# Side-chain replacements in a nanobody modelled against an MpsC family protein

Target, a Na-translocating system MpsC family protein from Oceanospirillales (possibly a single domain): MSSIGEFKQELIKDYNVINNKVFGIGAVRQRVEIHDEKLVIIAENKRVPSLSYLKAIDNHTGELANHYLVQGLKKELLDVLTTKYNFDVNAIFKDYDVKAELSCTVIILKKHVHEYLMS

Starting nanobody: QVQLQESGGGLVQAGGSLRLSCAASGSVSRIWVTGWYRQAPGKEREFVAAIFRIGVTVYADSVKGRFTISRDNAKNTVYLQMNSLKPEDTAVYYCAVGLPNDLDKLYWGQGTQVTVSS

The predicted pose of the binder on its target:
Amino acid sequence: MSSIGEFKQELIKDYNVINNKVFGIGAVRQRVEIHDEKLVIIAENKRVPSLSYLKAIDNHTGELANHYLVQGLKKELLDVLTTKYNFDVNAIFKDYDVKAELSCTVIILKKHVHEYLMS
Amino acid sequence: QVQLQESGGGLVQAGGSLRLSCAASGSVSRIWVTGWYRQAPGKEREFVAAIFRIGVTVYADSVKGRFTISRDNAKNTVYLQMNSLKPEDTAVYYCAVGLPNDLDKLYWGQGTQVTVSS
């Protein structure tokens, strides 16, 4: 089993723990792609589990709540990447397509991913 | 089962302050969001504030800057500090909680009356 494959599986586990903590439900069918300094996580997510609260909130307030939850996810993910994996993170992007029920997270590192995984 | 007990309501002059408490018991470790809603006579129940498990807070525009939601995890209690109260804040205030994997269901308290006199 390659160290790359083991890394991807461990990252998927961490991503699901964070996603469940922030949104109350994990993602399914996650895929991790590595492209130079970029990590790309594509995942299938049902609509945000806080829907009951969001339905009771107007659209503007609900969008703000989701924005802050996404910022919370980014903070949790950054902490794991720096402390557990010892990565130097440049940026984290995250977006969700409601129609496709897909989320995309892109992590930009300061060096190529393989440089961090070689020891 | 989760049971919720609100307290701290009462009569207060405009400009005054109150602190509401929502104490949770039962299966409290599963709570991922707790919030406050209010309902004035003849009006629909409206959102006031919420705090999520990760500490994110959200407020309705009408209460921003005046109300603060906070949590004491040791007591399983969420507070709503209400400052600069106005007569239009008069309502029954309800605590509500959401559990993971229970997407369409909120668990509600019985409500506590807040009355703000001019």

The site comprised target helices around Lys21–Phe23, Pro49–Tyr53 and Thr61–Gly72, with adjoining loops. Initially, the binder's CDR1, CDR3 and framework gathered around target Tyr53, while CDR2 lay against target Ala65, Tyr68 and Leu69. Residues are numbered sequentially along each chain, not by an antibody scheme.

All structures and binding changes described here were computed, not measured. Each variant carried two binder replacements and was compared with the working design, the best one up to that point.

## Phe52 to Met and Leu106 to Ile

Met52 with Ile106 was predicted to make binding much weaker. Phe52 in CDR2 had rested on target Leu69, and Leu106 in CDR3 on target Ser52 and Tyr53. The variant could not be placed reliably, although flexible methionine may have been a poor substitute for a flat ring.

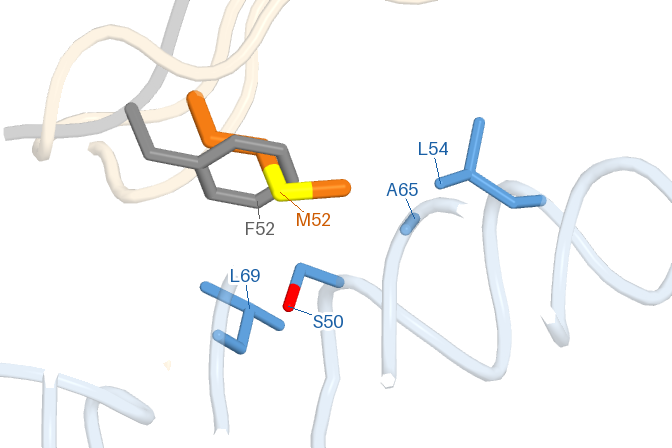
Phe52 to Met near target Ser50, Leu54, Ala65 and Leu69, with the old side chain gray, the new one orange and target residues blue. Each close-up shows one of several predicted models, with close polar atoms joined by dashes; the description keeps to bonds found in a majority of the models.

## Thr34 to Met and Lys105 to Tyr

The variant bearing Met34 and Tyr105 was expected to associate less readily than the working design. Thr34 had only grazed target Tyr53, and Lys105 target Ser52. These marginal contacts did not explain the decline, and the new pose was uncertain.

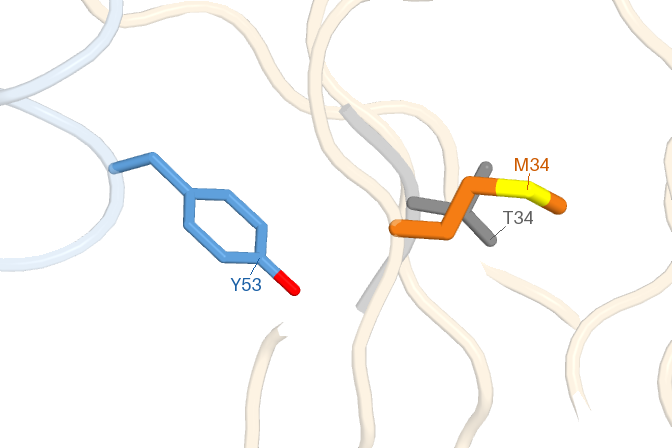
Thr34 to Met beside target Tyr53.

## Ile54 to Trp and Val97 to Leu

With Trp54 and Leu97, predicted binding went down sharply. Ile54 in CDR2 had fitted against target Lys21, Val22 and Gly72, whereas Val97 scarcely reached target Tyr53. No dependable pose emerged; an indole may have been too bulky for the space between the target helices.

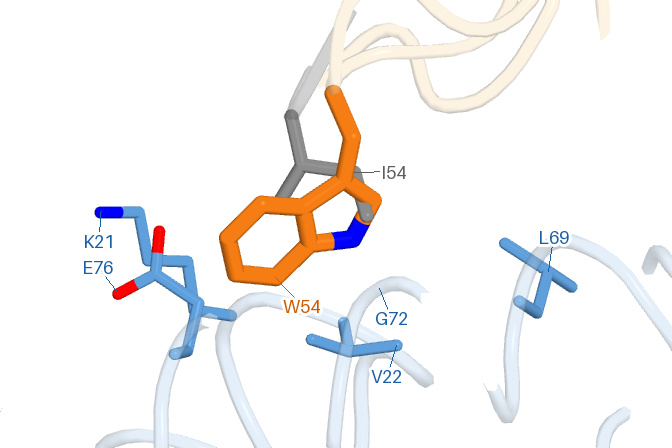
Ile54 to Trp among target Lys21, Val22, Leu69, Gly72 and Glu76.

## Trp32 to Thr and Val33 to Pro

Thr32 and Pro33 together made modelled binding much weaker, leaving no credible pose. In CDR1, Trp32 had covered target Phe23, Pro49 and Ser50, and Val33 had met target Tyr53. Threonine offers far less nonpolar surface, and proline could have distorted the backbone.

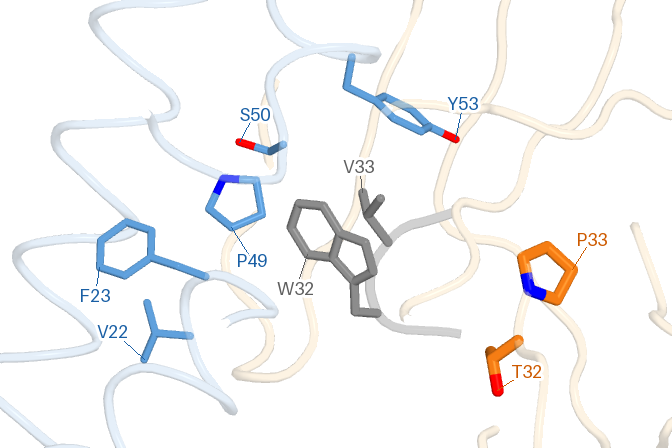
Trp32 to Thr and Val33 to Pro, overlaid on the earlier pose, with target Val22, Phe23, Pro49, Ser50 and Tyr53.

## Gly35 to Trp and Leu106 to Asn

The Trp35 and Asn106 variant was predicted to engage the target less readily. The Gly35 backbone had hydrogen-bonded to target Tyr53, against which Leu106 also lay. The new arrangement was unresolved, but tryptophan may have obstructed that close approach while asparagine removed nonpolar cover.

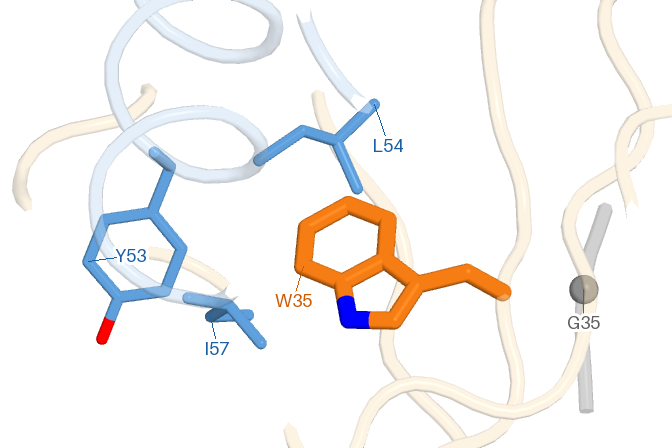
Gly35 to Trp near target Tyr53, Leu54 and Ile57.

## Val97 to Ala and Leu106 to Asp

For Ala97 with Asp106, computed binding fell and the pose was uncertain. Alanine shortened a residue that had hardly met the target. Aspartate put a charge where leucine had covered target Ser52 and Tyr53, plausibly a costly place to shed water.

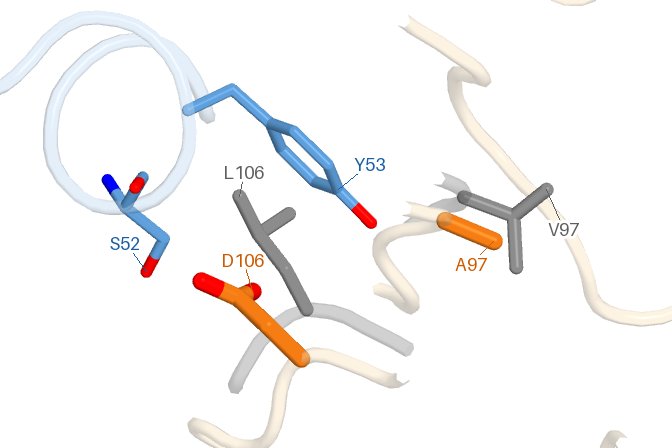
Leu106 to Asp and Val97 to Ala beside target Ser52 and Tyr53.

## Ala96 to Leu and Lys105 to Val

Leu96 with Val105 made predicted binding weaker. Ala96 in CDR3 had made a backbone hydrogen bond to target Tyr53, while Lys105 merely brushed target Ser52. Leucine might have crowded the tyrosine, but no trustworthy pose was available to show this.

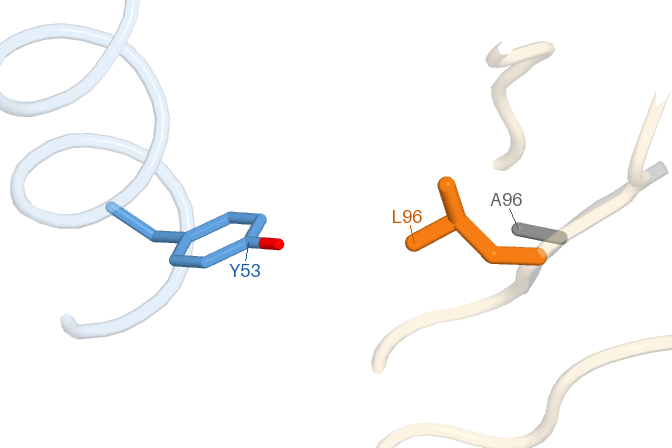
Ala96 to Leu beside target Tyr53.

## Ala96 to Leu and Leu106 to Ile

The variant combining Leu96 and Ile106 was expected to associate less readily, and again lacked a clear pose. Both original residues had contacted target Tyr53, so added bulk and altered branching may have disturbed its surroundings. Each replacement had now accompanied two declines, though neither had been tested alone.

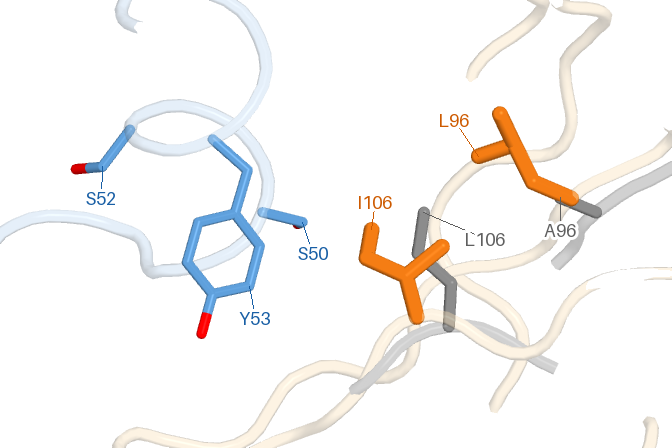
Leu106 to Ile and Ala96 to Leu near target Ser50, Ser52 and Tyr53.

## Trp32 to Phe and Val58 to Tyr

With Phe32 and Tyr58, modelled binding dropped steeply and no reliable placement was found. Phenylalanine may have been too small to span target Phe23, Pro49 and Ser50 as tryptophan had. Tyrosine, conversely, may have been too large where Val58 in CDR2 had met target Ala65.

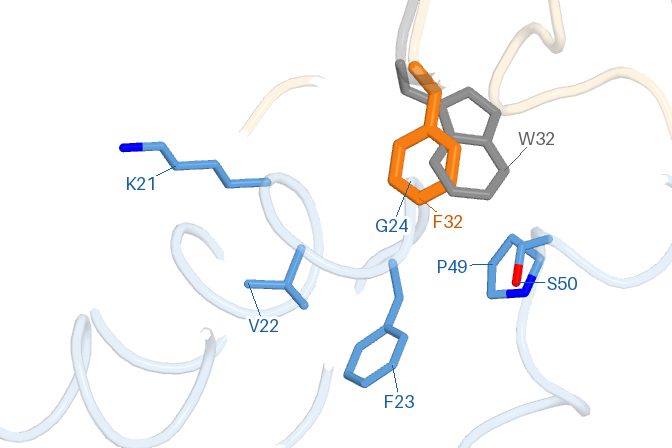
Trp32 to Phe, overlaid on the earlier pose, with target Lys21, Val22, Phe23, Gly24, Pro49 and Ser50.

## Val56 to Lys and Gly98 to Asp

Lys56 and Asp98 were predicted to make binding much weaker. Val56 in CDR2 had lain on target Tyr68 and Leu69, and Gly98 in CDR3 had skirted target Tyr53. The pose was indeterminate, but both replacements brought charge to largely nonpolar surfaces, a likely penalty.

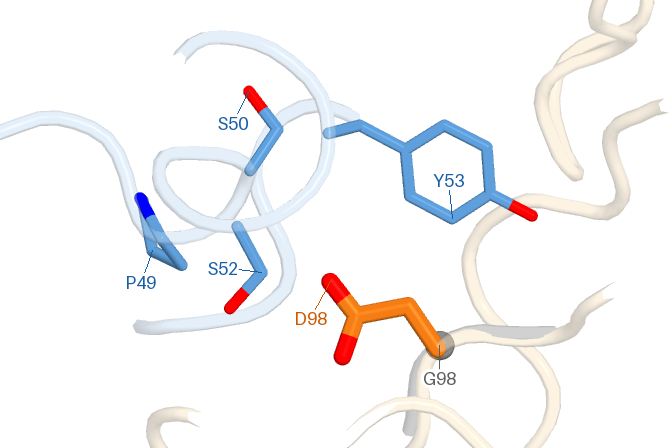
Gly98 to Asp, overlaid on the earlier pose, with target Pro49, Ser50, Ser52 and Tyr53.

## Val58 to Ile and Pro100 to Lys

The Ile58 and Lys100 variant was predicted to associate more readily and became the working design. Isoleucine, one carbon larger than valine, kept target Ala65 and also reached target Leu54. In CDR3, lysine retained proline's contact with target Gly24 and added target Asn20. Either extension could have helped.

Binder Phe47, Phe52 and Ile54 also gained target Leu54, Ser50 and Leu69, respectively. In the framework, Phe47 left target Thr61, and Tyr37 stopped packing against target Tyr53 and Ala56.

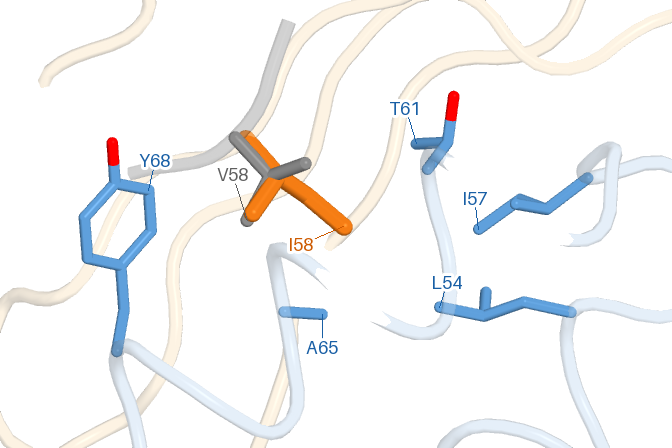
Val58 to Ile among target Leu54, Ile57, Thr61, Ala65 and Tyr68.

## Thr57 to Ile and Lys100 to Pro

With Ile57 and the restored Pro100, computed binding went down. Proline kept target Gly24 but not Asn20, and isoleucine lost threonine's faint contact with target Tyr68. The pose shifted, moving binder Phe47 from target Leu54 to Thr61, and binder Phe52 from target Ser50 to Ala65. Separating the like charges of binder Asp61 and target Asp58 evidently did not compensate.

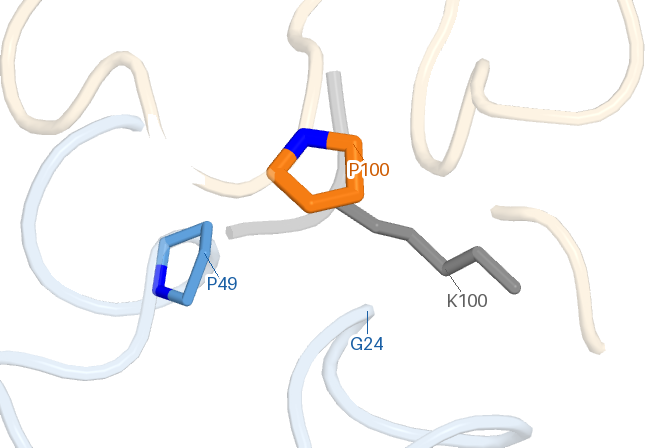
Lys100 to Pro near target Gly24 and Pro49, with the earlier binder overlaid on the new pose.

## Thr57 to Asp and Asp104 to Ile

Asp57 with Ile104 made predicted binding weaker. Position 57 again lost its light touch on target Tyr68, and binder Phe52 left target Ser50. Ile104 in CDR3 just reached target Tyr53, where aspartate had made no stable contact, apparently too little to offset the losses.

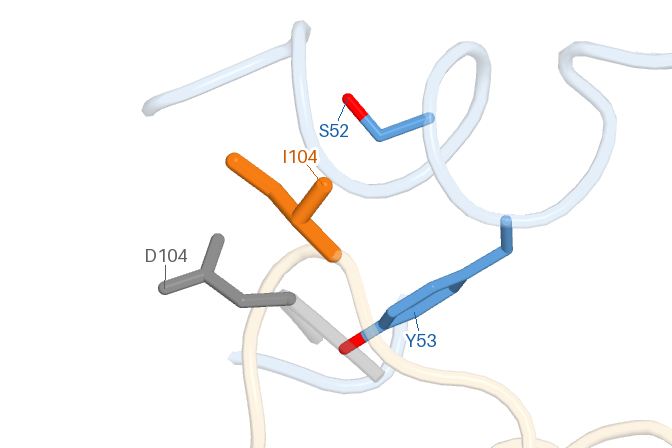
Asp104 to Ile near target Ser52 and Tyr53.

## Arg53 to Asn and Leu99 to Ile

The variant with Asn53 and Ile99 was expected to associate more readily, and both replacements were carried forward. Asparagine in CDR2 only grazed target Lys21, as arginine had, and neither residue at binder position 99 held a lasting contact. Binder Tyr37 regained target Tyr53, while binder Phe47 and Phe52 lost target Leu54 and Ser50, respectively. Removing a positive charge near the lysine may have helped, but the contacts gave no clear explanation.

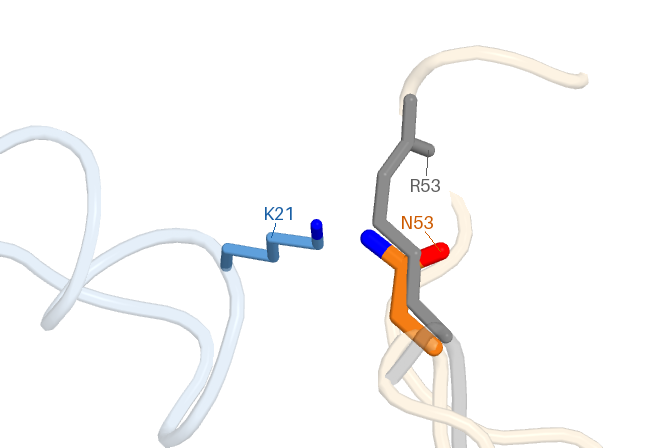
Arg53 to Asn beside target Lys21.

## Gly98 to Ile and Leu106 to Val

With Ile98 and Val106, predicted binding went up, and the pair entered the working design. Isoleucine pressed against target Tyr53, which glycine had scarcely reached, and valine preserved leucine's contact with it. The two may have shared the space around the ring more effectively. Binder Trp32 and Asn53 also gained hydrogen bonds to the backbones of target Val22 and Lys21, respectively, although binder Ile54 lost target Gly72.

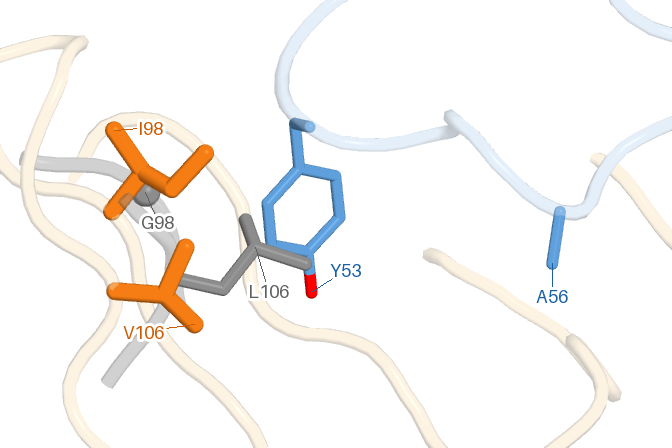
Leu106 to Val and Gly98 to Ile near target Tyr53 and Ala56.

## Val33 to Trp and Ile54 to Phe

Trp33 with Phe54 made modelled binding much weaker and gave no convincing pose. Val33 had rested against target Tyr53, and Ile54 against target Lys21, Val22 and Leu69. Aromatic rings probably overfilled one or both spaces.

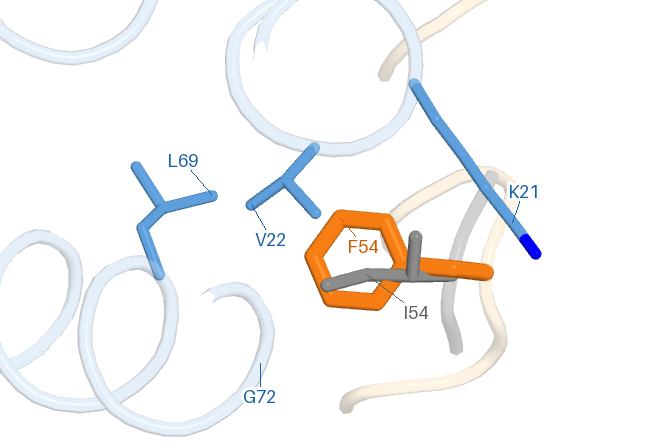
Ile54 to Phe among target Lys21, Val22, Leu69 and Gly72.

## Gly35 to Glu and Ala50 to Ile

The Glu35 and Ile50 variant was predicted to engage the target less readily. Glutamate gave up glycine's backbone hydrogen bond to target Tyr53 and only brushed target Ser50, while isoleucine grazed target Leu54 instead of Tyr53. Binder Val33 and Tyr37 also lost their hold on that tyrosine, suggesting that the added bulk displaced it. Binder Phe47 left target Ala56, and new contacts from binder Ile58 to target Leu64 and Tyr68 did not make up the difference.

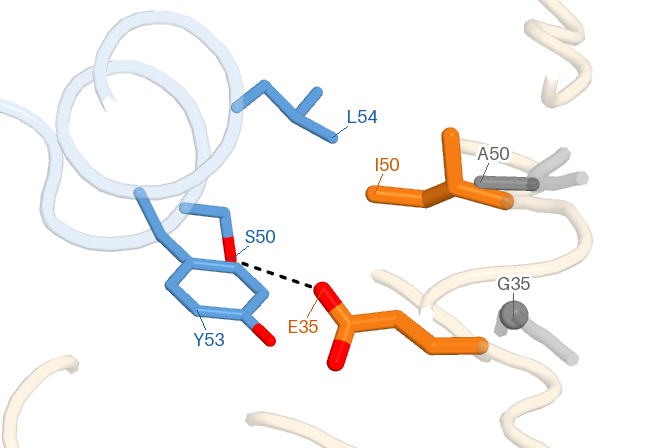
Gly35 to Glu and Ala50 to Ile near target Ser50, Tyr53 and Leu54.

## Phe52 to Tyr and Ala96 to Val

For Tyr52 with Val96, computed binding declined. Tyrosine kept phenylalanine's contact with target Leu69, but valine lost alanine's slight contact with target Tyr53. The pose shifted, and Tyr53 lost its packing with binder Val33 and its hydrogen bonds with binder Gly35 and Tyr37. These losses presumably outweighed new framework contacts with target Ala56 and Thr61.

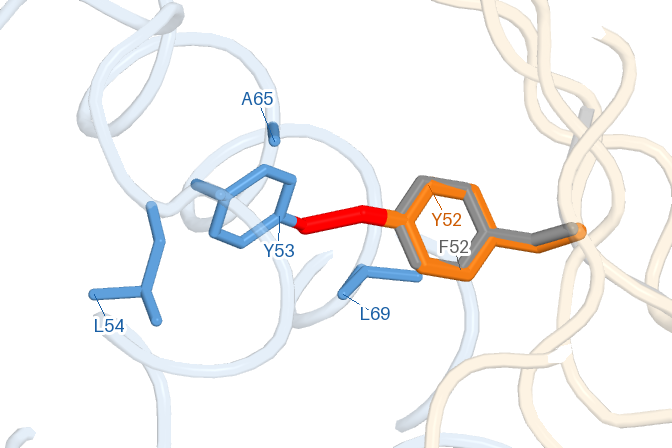
Phe52 to Tyr among target Tyr53, Leu54, Ala65 and Leu69.

## Ile54 to Tyr and Leu103 to Ile

Tyr54 with Ile103 was predicted to make binding much weaker. Tyrosine kept target Lys21 and Val22 and formed hydrogen bonds to target Glu76 and the Gly72 backbone, but left Leu69. In CDR3, Ile103 retained target Ile25 while losing leucine's contacts with Gly24 and Pro49. Binder Asn53 lost its hydrogen bond to target Lys21, and binder Phe47 left target Ala56. The new polar bonds apparently could not repay these losses.

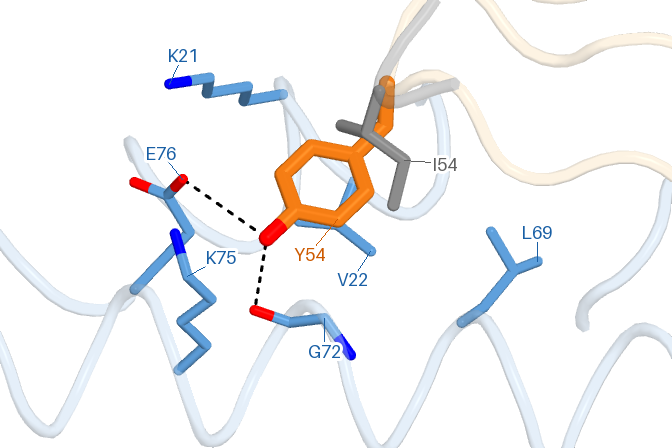
Ile54 to Tyr among target Lys21, Val22, Leu69, Gly72, Lys75 and Glu76.

## The final design and what the predictions favor

The best design carried Arg53 to Asn, Val58 to Ile, Gly98 to Ile, Leu99 to Ile, Pro100 to Lys and Leu106 to Val. It was predicted to bind far better than the start, with moderate confidence in its interface.

Final nanobody: QVQLQESGGGLVQAGGSLRLSCAASGSVSRIWVTGWYRQAPGKEREFVAAIFNIGVTIYADSVKGRFTISRDNAKNTVYLQMNSLKPEDTAVYYCAVIIKNDLDKVYWGQGTQVTVSS

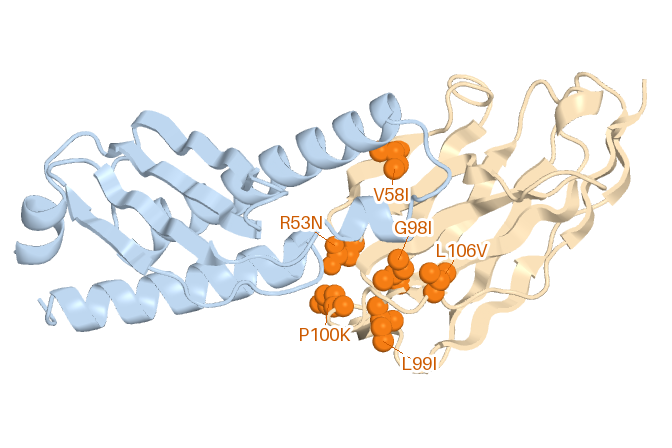
The whole final complex, with the target pale blue, the binder pale orange and side chains differing from the start as orange spheres.

Because replacements came in pairs, preferences at single positions remained inferences. The predictions favored enclosing target Tyr53 with aliphatic side chains (binder Val33, Ile98 and Val106), with hydrogen bonds from binder Gly35 and Tyr37 and small residues at binder positions 35 and 96.

Along target Asn20–Ile25, they favored the broad ring of binder Trp32, nonpolar cover from Leu103, and hydrogen bonds to the target backbone from Trp32, Asn53 and Asn101. The target's nonpolar Leu54, Ala65, Tyr68 and Leu69 suited binder Phe52 and the compact Ile54, Val56 and Ile58, with framework Phe47 covering target Ala56 and Ile57.

The predictions disfavored aromatic rings at binder positions 33, 54 and 58, smaller residues at 32, added bulk at 35 and 96, and charge at 56, 98 and 106.